The target was UPF0201 protein DPC56_05035 from Methanobacteriales. Its site consisted of a helix, the long loop following it and a little of the adjacent surface, and the binder was an antibody Fv.

Target sequence: MECEVKIKTRINATENPRKVLESVLNIFPKIEIKETDNLIQGGGGIEVLEELRESLEERRIRSTARKILYENRIGLKTTFYLNKQAAFIGKVNILEEEISPLGDIKVELISENLKEVIDWLAPKIEDEPQSN

Starting design: VH: QVQLQESGPGLVKPSQTLSLTCSFSGFSLNSPFNEVGWIRQPSGKGLEWLAHINSLDVKYYNPSLKSRLTISKDTSKNQVSLKITSVTAADTAVYFCARLYILIVGLDSWGQGTLVTVSS VL: DIQMTQSTSSLSASVGDRVTITCRASQSSKHFYNWYQQKPGKAVKLLIYWVSQLQSGVPSRFSGSGSGTDYTLTISSLQQEDFATYFCQQSIDDLYTFGQGTKLEIK

Computed backbone of the complex, before any changes:
């Protein structure tokens, strides 16, 4: 399943760049990062999403993520945001748009099979087998 | 190309202050992604991180040595300096400076080192 | 007291061997574990950052792994130029701690 993941977040002049990096790595530890002026940018293939997928196994968060991923689709792309301060403490707080004063972590998913990627990342609760 | 070069006194007497200078090229301390640190290695022993300094003049010191260390920078000259007060024979080591690249949190370019011997 | 322990100070091996060097942290951190290579007369070289990420220009026979407090550097097929001293390093709260080093010697 092919997916390009693009991740971007600002480093404001008042922020410790190391802590902004930690926020990204807490959620996306397999990211390949590239330096730009005041931004952390990076990405990779679908493997970058594996730790996020584990965090989304909590049913409340997963349902919200699924809604955002489907609603934000444009062509072969969808976009979501993660609260940067929550990510620093390892918590997934998923957002449909950027709202924080210091910016959020922007995530773009690009795939010719985008529906399959969304269904893998945030499965619909009703589609899970009742095994327990 | 990132390069760093240490310079120091070679020989220092006990109780004196050891002063070291790191001159570097290929990067700037005006960037928040570049920091410079000092590491030492006594003969036949391991590496010990001493201090580093960032673009905003924030300084971090090894807690076990903090009372004796002073790091400073001169951004316009591309230089970072380290002072160690009240030296003893235990301060005899090769001293390295290195770039700390903050996007990987790693010492990704090192100088060749300079030997400092503390002896009467 | 943050410590990184490399309990093996010296390790003998032959060209072609698979070699594993281990390091234990006294305090866990999530991401900032690095491996460095030191050869006499040469600058220290960063090999691995963030536990398992290979630095540019480092051969693919080098790999890093670990979690919690236990971390390893693996050389899948040892080459003549790999005989060196290897250091692990942890960073917590902008502080940096090296292991004691493991000298890899030719058998």
């Amino acid at each position: 399943m092919e997916c390009e993941v693009k991740i971007k977040t600002r480093i404001n002049a008042t922020e410790n760049p190391r802590k902004v990096l930690e926020s990204v790595l807490n959620i996306f530890p397999k990211i390949e990062i590239k330096e730009t002026d005041n931004l952390i940018q990076g990405g990779g293939g679908i493997e970058v999403l594996e730790e996020l997928r584990e965090s989304l196994e909590e049913r409340r968060i997963r349902s919200t993520a699924r809604k955002i991923l489907y609603e934000n689709r444009i062509g072969l792309k969808t976009t979501f945001y993660l609260n940067k301060q929550a990510a620093f403490i390892g918590k997934v707080n998923i957002l449909e748009e950027e709202i924080s004063p210091l910016g959020d972590i922007k995530v773009e998913l690009i795939s010719e099979n985008l529906k399959e990627v969304i269904d893998w990342l945030a499965p619909k609760i009703e589609d899970e087998p009742q095994s327990n | 190309q990132v390069q760093l070069q240490e310079s120091g006194p070679g020989l220092v007497k006990p109780s004196q202050t050891l002063s070291l200078t790191c001159s570097f090229s290929g990067f700037s301390l005006n960037s928040p992604f570049n920091e410079v640190g000092w590491i030492r290695q006594p003969s036949g022993k391991g590496l010990e991180w001493l201090a580093h300094i960032n673009s905003l003049d924030v300084k971090y010191y090894n807690p076990s040595l903090k009372s004796r260390l002073t790091i400073s920078k001169d951004t316009s000259k591309n230089q970072v300096s380290l002072k160690i007060t009240s030296v003893t024979a235990a301060d005899t080591a090769v001293y390295f400076c290195a770039r700390l690249y903050i996007l990987i949190v790693g010492l990704d370019s090192w100088g060749q080192g300079t030997l400092v011997t503390v002896s009467s | 007291d943050i410590q990184m322990t490399q309990s093996t100070s010296s390790l003998s091996a032959s060209v072609g061997d698979r070699v594993t060097i281990t390091c234990r942290a006294s305090q866990s951190s999530k991401h900032f574990y690095n491996w460095y290579q030191q050869k006499p007369g040469k600058a220290v070289k960063l090999l691995i950052y963030w536990v398992s990420q290979l630095q540019s220009g480092v051969p693919s026979r080098f790999s890093g792994s670990g979690s919690g407090t236990d971390y390893t550097l693996t050389i899948s097929s040892l080459q003549q130029e790999d005989f060196a001293t290897y250091f692990c390093q942890q960073s917590i709260d902008d502080l940096y701690t090296f292991g004691q080093g493991t000298k890899l010697e030719i058998k």

All structures and binding outcomes described here were predicted by computation, and none was measured. Numbering is sequential along each chain and follows no antibody scheme. Binder residues carry the prefix VH or VL, and all others belong to the target.

In the starting model, target R18 on the helix lay against VH I102, VH V105 and VL F32, hydrogen-bonded to VL S91 and VL Y96, and formed a salt bridge with VL D94. VL F32 and VL W50 covered target L21 and L25, while VH F33 met I11 and D37. Each candidate was built from and compared with the best design so far, called the parent.

VH P32->A + VH I102->L + VL F32->L underperformed the starting design in silico by a wide margin. In the parent, VH P32 in CDR-H1 grazed target P17, VH I102 in CDR-H3 rested on P17 and R18, and VL F32 in CDR-L1 spanned R18, L21, E22 and L25. The candidate could not be placed reliably on the target, so its contacts were unknown and no individual change could be blamed.

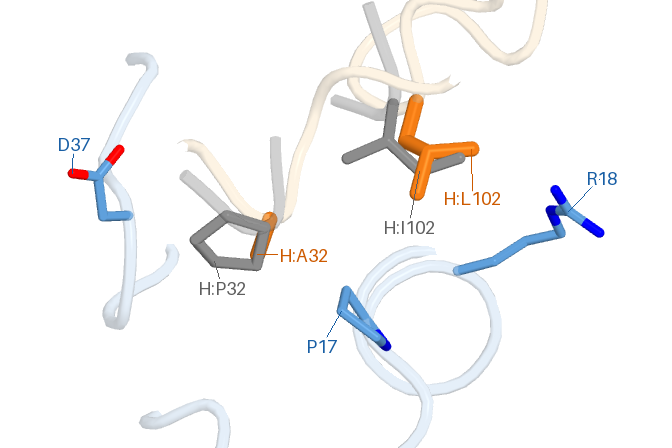
VH I102->L and VH P32->A, with old side chains in gray, new ones in orange and target P17, R18 and D37 in blue. In every panel, a dashed line is a polar contact in that particular model; the discussion ignores those that don't recur across predictions.

With VH P32->I alone, predicted affinity rose. Where proline had only brushed target P17, isoleucine packed against both I11 and P17, although VH L103 lost contact with I40. The branched aliphatic side chain probably filled this nonpolar patch better. This candidate became the parent.

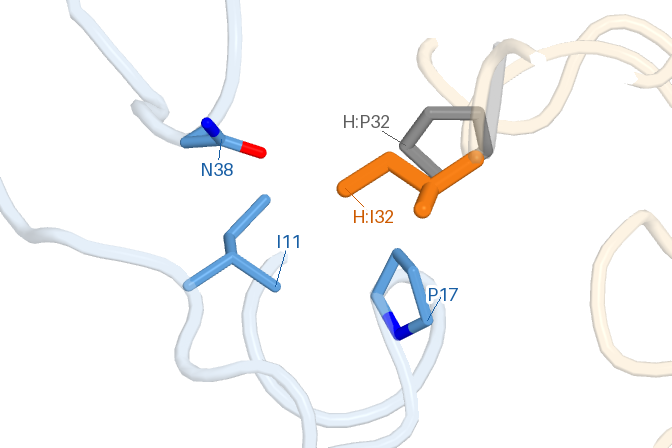
VH P32->I beside target I11, P17 and N38.

VH I102->P + VH L103->F + VL F32->H caused predicted affinity to fall steeply. VH I102 and VL F32 had covered the target helix, and VH L103 in CDR-H3 had lain against I33 and E35. No dependable model of the new complex emerged. Proline can distort a loop and histidine is more polar than phenylalanine, but neither effect was isolated.

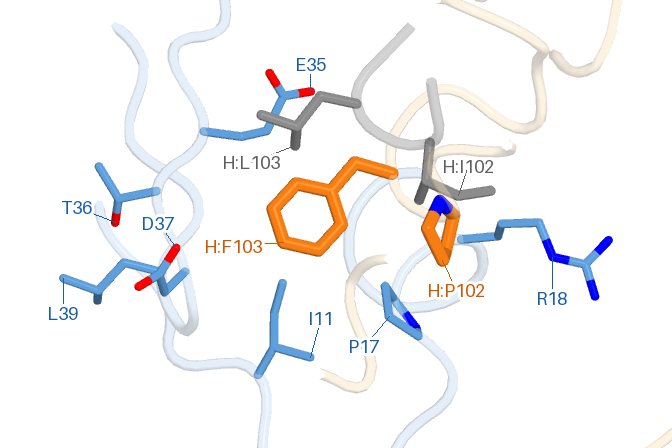
VH L103->F and VH I102->P among target residues including P17, R18, E35 and T36.

The candidate with VL I92->D underperformed in silico. This CDR-L3 isoleucine had made marginal contact with target R18. The aspartate formed no lasting contact, and neighbouring VL S91 lost its hydrogen bonds to R18, though that loss need not have been the cause. Placing an acid near the arginine did not produce a new salt bridge.

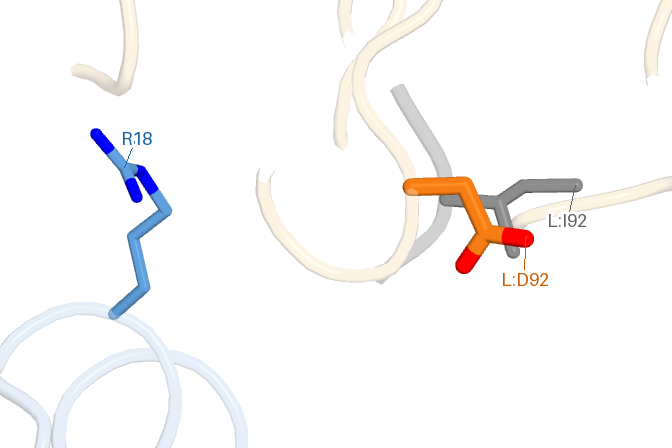
VL I92->D near target R18.

Predicted affinity fell with VH L103->H + VH V105->D + VL S91->D. In CDR-H3, the histidine retained leucine's contacts with target I33 and E35, and the aspartate lay against R18 as valine had. In CDR-L3, VL D91 only skimmed R18, to which serine had hydrogen-bonded. VH F33 gained contact with T36, N38 and L39, but VH I32 left P17 and VL F32 left R18. Neither new acid formed a salt bridge, so unpaired charge at the interface may have contributed.

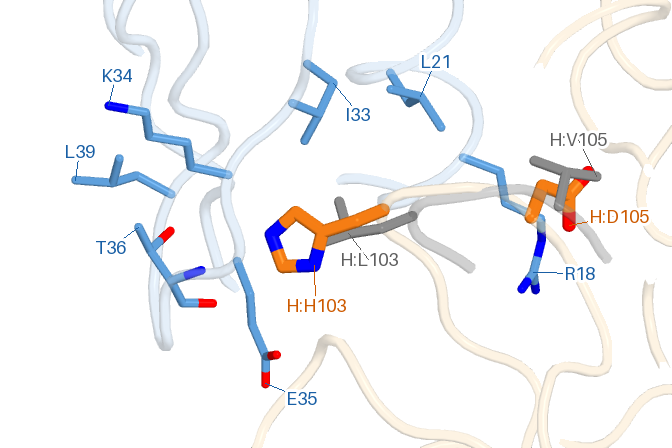
VH L103->H and VH V105->D with target residues including R18, L21, I33 and E35.

VH I102->W underperformed the parent in silico. Isoleucine had packed against target P17 and R18, whereas tryptophan kept P17, left R18 and reached I11, L21 and I40. VH F33 gained contact with P17, and VL S91 lost its hydrogen bonds to R18. The bulky ring may have fitted poorly beside the arginine despite its wider reach.

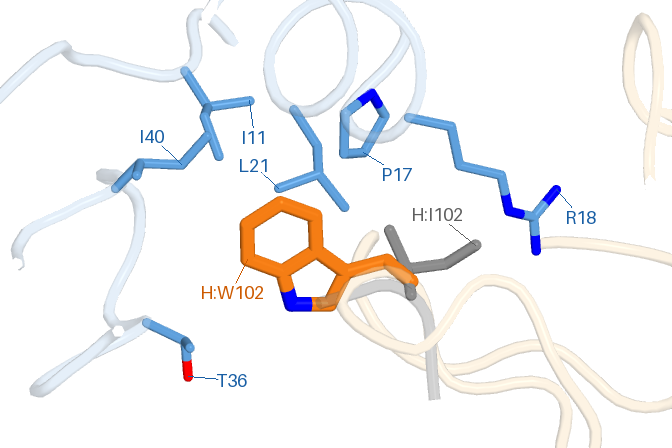
VH I102->W amid target I11, P17, R18, L21, T36 and I40.

VH L56->A + VH I104->Q + VL S91->V left predicted affinity essentially unchanged. VH position 56 in CDR-H2 grazed target A13 with either side chain, and VH position 104 in CDR-H3 had no consistent partner before or after. Valine replaced serine's hydrogen bonds to R18 with a glancing contact, and VH I32 lost P17. Those bonds therefore seemed dispensable, at least in this combination. The parent was retained.

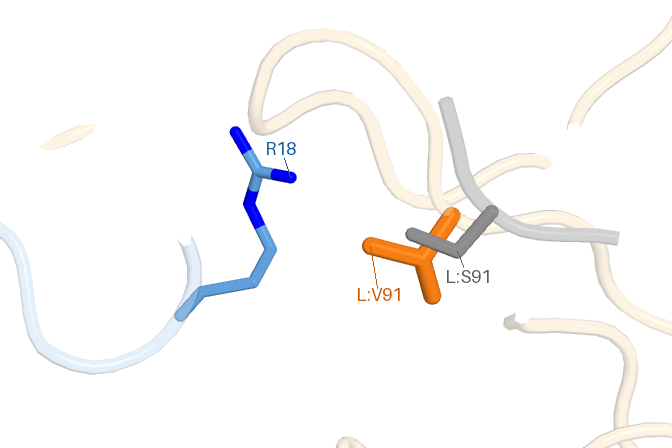
VL S91->V next to target R18.

VL Q53->R outperformed the parent in silico. The glutamine in CDR-L2 had not engaged the target, but arginine hydrogen-bonded to the backbone of P29 and I31 and formed a salt bridge with E32. Its length and positive charge plausibly suited a loop offering backbone carbonyls beside an acid. The salt bridge between VL D94 and R18 disappeared. The change was carried forward alongside VH P32->I.

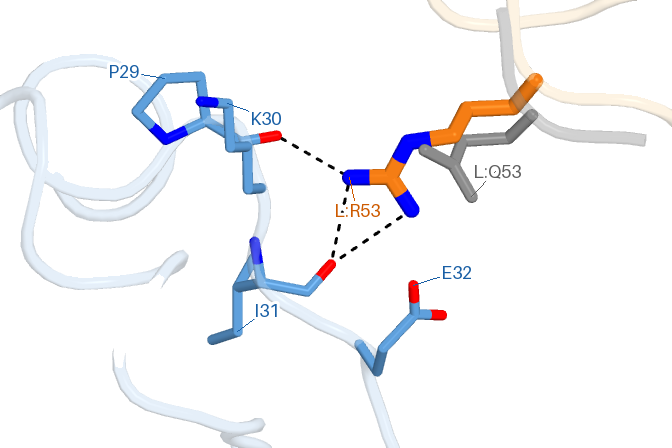
VL Q53->R with target P29, K30, I31 and E32.

After VH N30->T, predicted affinity held about level. Neither asparagine nor threonine at this CDR-H1 position made a stable contact with the target, which probably explained the tolerance. The change was not kept.

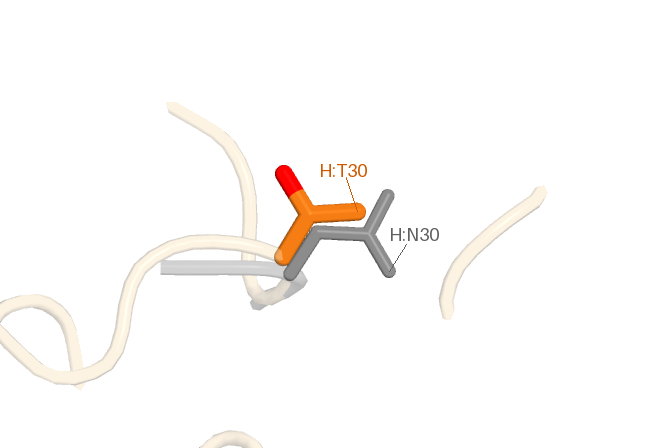
VH N30->T, with no target residue near enough to draw.

With VL F32->M, predicted affinity fell. Phenylalanine had lain across target R18, L21, E22 and L25, while methionine held only E22, and VH I102 also lost contact with R18. A flexible chain, though hydrophobic, apparently could not cover this helix face as the broad ring did.

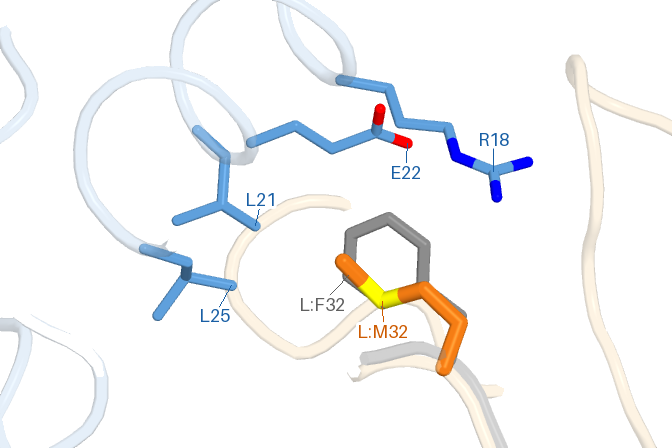
VL F32->M facing target R18, L21, E22 and L25.

VL S91->Q performed on a par with the parent in silico. Glutamine hydrogen-bonded to target R18 and packed against it, but lacked the backbone hydrogen bond seen with serine. VL D94 regained its salt bridge with R18 and gave up a hydrogen bond to N16. These exchanges appeared to make little net difference, and serine stayed.

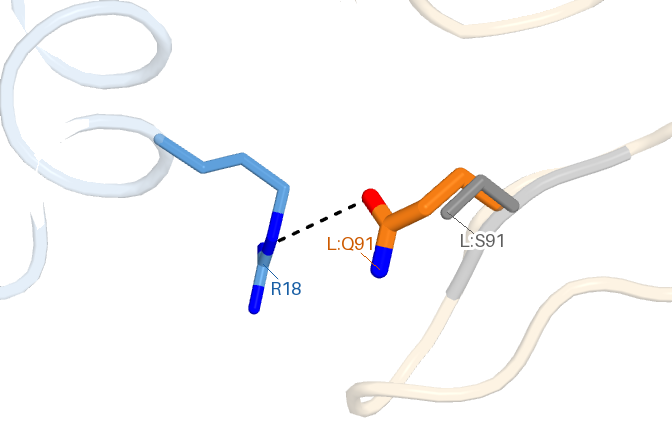
VL S91->Q beside target R18.

VH Y101->K had no clear effect on predicted affinity. The CDR-H3 tyrosine had hydrogen-bonded to target E35, which lysine scarcely reached despite its complementary charge. VH I32 also lost contact with N38. The hydrogen bond seemed to contribute little, and the parent stood.

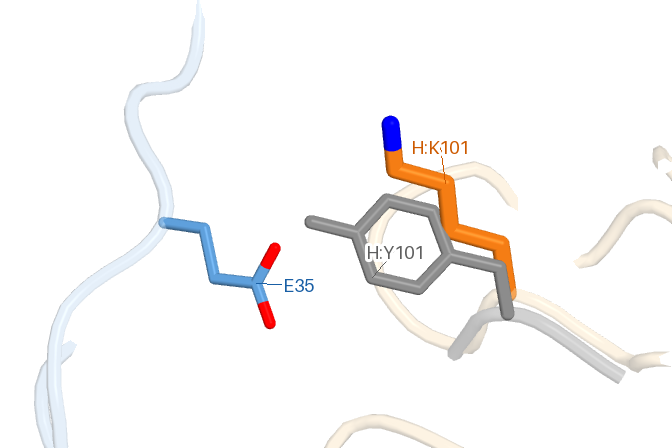
VH Y101->K near target E35.

Tested alone, VH I104->Q roughly matched the parent in silico. As in the earlier combination, neither side chain settled against the target, suggesting that this position could be polar or nonpolar. The change was not adopted.

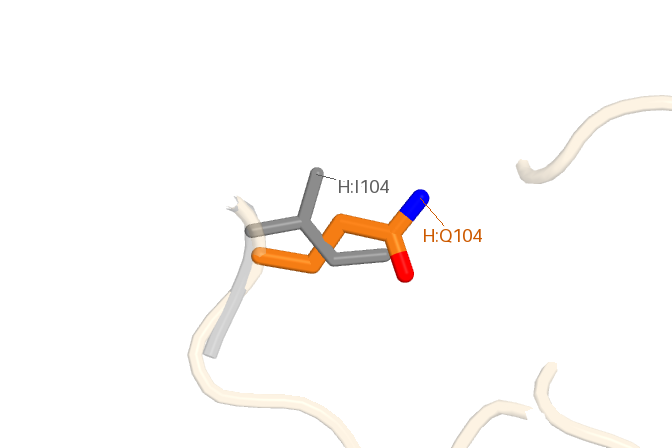
VH I104->Q, with no target residue within drawing range.

Predicted affinity rose with VH S31->N + VH L56->A + VH G106->A. In CDR-H1, asparagine hydrogen-bonded to target D37, whereas serine had lacked a regular partner. VH A56 lost leucine's faint contact with A13, and VH position 106 in CDR-H3 remained unengaged. VH F33 added P17, T36 and L39 to its contacts, while VH Y101 lost its bond to E35 and VL F32 left L21. The new hydrogen bond and broader packing offered a plausible explanation, but no change was tested separately. All three entered the new parent.

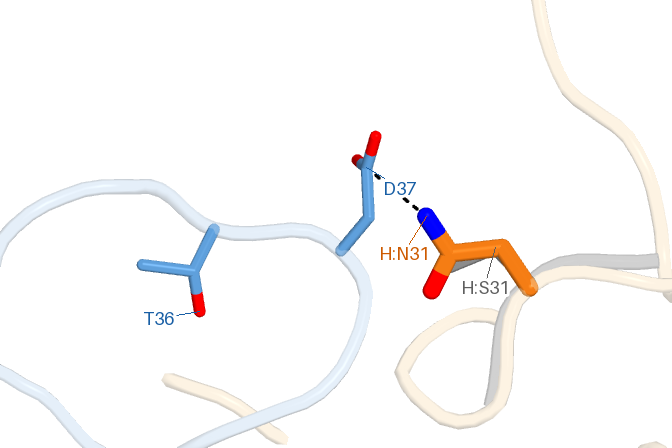
VH S31->N alongside target T36 and D37.

VH I102->E underperformed severely in silico. Isoleucine's packing against target P17 and R18 gave way to fleeting contact with R18 and L21, with no salt bridge. VH F33 withdrew from T36, D37 and N38, although VH Y101 recovered its bond to E35 and VL F32 its contact with L21. Taken with the tryptophan result, this suggested a position suited to a compact nonpolar side chain, even with an arginine close by.

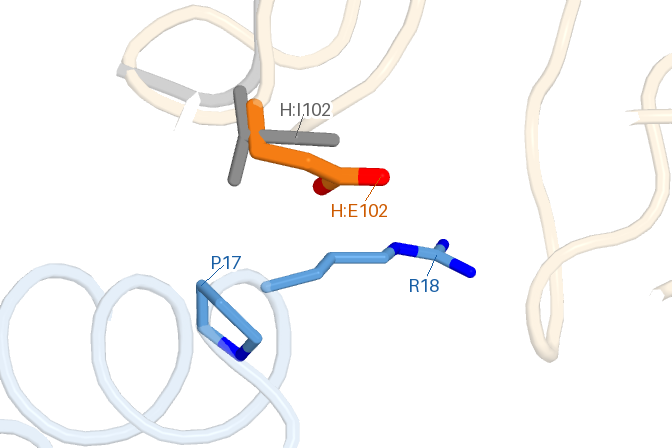
VH I102->E by target P17 and R18.

For VH I32->P + VH F33->Y + VH L100->I, predicted affinity fell sharply. The restored proline merely grazed target P17, where isoleucine had packed against I11, P17 and N38. Next to it, phenylalanine had contacted I11, P17 and the stretch from T36 to I40. Tyrosine packed only against I11 and T36, while hydrogen-bonding to the backbone of T36, N38 and L39. VH position 100 in CDR-H3 had no stable contact in either form. VH Y101 re-engaged E35, and VL F32 regained L21. The new polar bonds apparently did not offset the lost packing, though the tyrosine's own effect was not isolated.

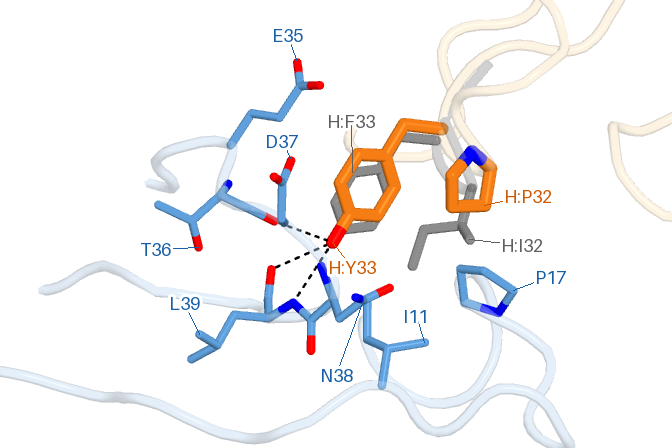
VH F33->Y and VH I32->P with target I11, P17 and E35 through L39.

The VH I32->W candidate underperformed in silico. Tryptophan kept isoleucine's contacts with target I11 and P17, exchanged N38 for D37 and I40, and hydrogen-bonded to the T36 backbone. However, VH F33 lost I11, P17 and T36 and now met E35, which VH Y101 also engaged. The larger ring probably gained its contacts by displacing its neighbour from the nonpolar patch.

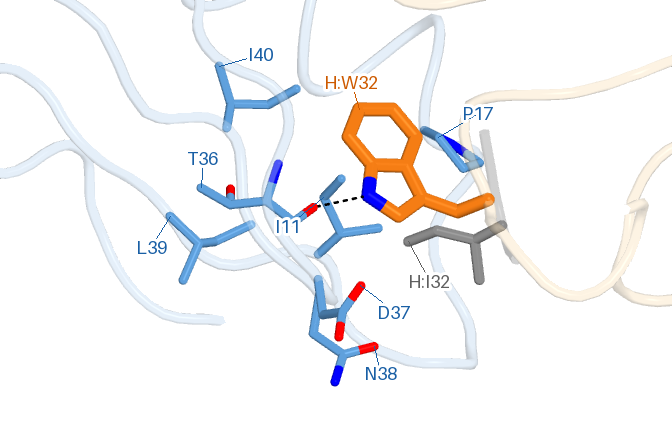
VH I32->W with target I11, P17 and T36 through I40.

The best design overall carried VH S31->N + VH P32->I + VH L56->A + VH G106->A + VL Q53->R. It far outperformed the starting design in silico, and its interface was predicted with confidence.

Final design: VH: QVQLQESGPGLVKPSQTLSLTCSFSGFSLNNIFNEVGWIRQPSGKGLEWLAHINSADVKYYNPSLKSRLTISKDTSKNQVSLKITSVTAADTAVYFCARLYILIVALDSWGQGTLVTVSS VL: DIQMTQSTSSLSASVGDRVTITCRASQSSKHFYNWYQQKPGKAVKLLIYWVSRLQSGVPSRFSGSGSGTDYTLTISSLQQEDFATYFCQQSIDDLYTFGQGTKLEIK

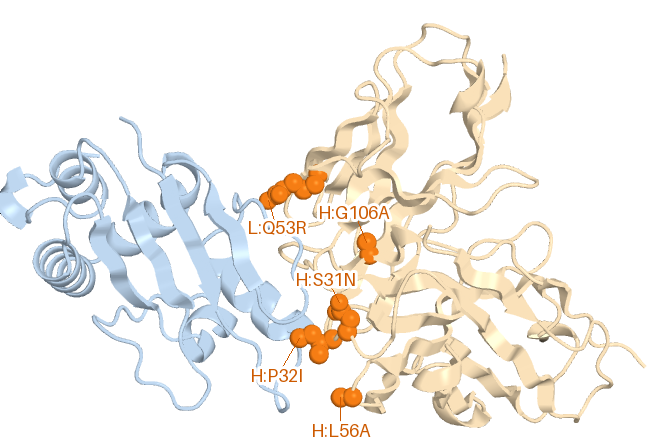
The whole final complex, with the target in pale blue, the binder in pale orange and side chains that differ from the start as orange spheres.

Against this target, the predictions favored well-fitted nonpolar packing flanked by polar contacts. The patch formed by target I11, P17 and T36 to I40 was best served by a branched aliphatic residue, VH I32, beside an aromatic one, VH F33. The helix favored a compact hydrophobe, VH I102, on P17 and R18, and a flat ring, VL F32, across R18, E22 and L25. VL W50, VL H31 and VL Y96 also contacted the helix but were never varied, and VH L103 and VH V105 were changed only in combinations that underperformed.

Among polar contacts, the predictions supported a long, positively charged donor, VL R53, at target E32 and the nearby backbone. They also favored the amide of VH N31 at D37, less certainly because it arrived with other changes. VH positions 30, 101 and 104 accepted the replacements tried, and VL position 91 accepted uncharged ones.

The predictions disfavored tryptophan at VH position 32 or 102, proline at VH position 32, and replacement of VL F32. They also argued against adding acids around target R18: none formed a salt bridge, and every candidate carrying such a change had lower predicted affinity than its parent.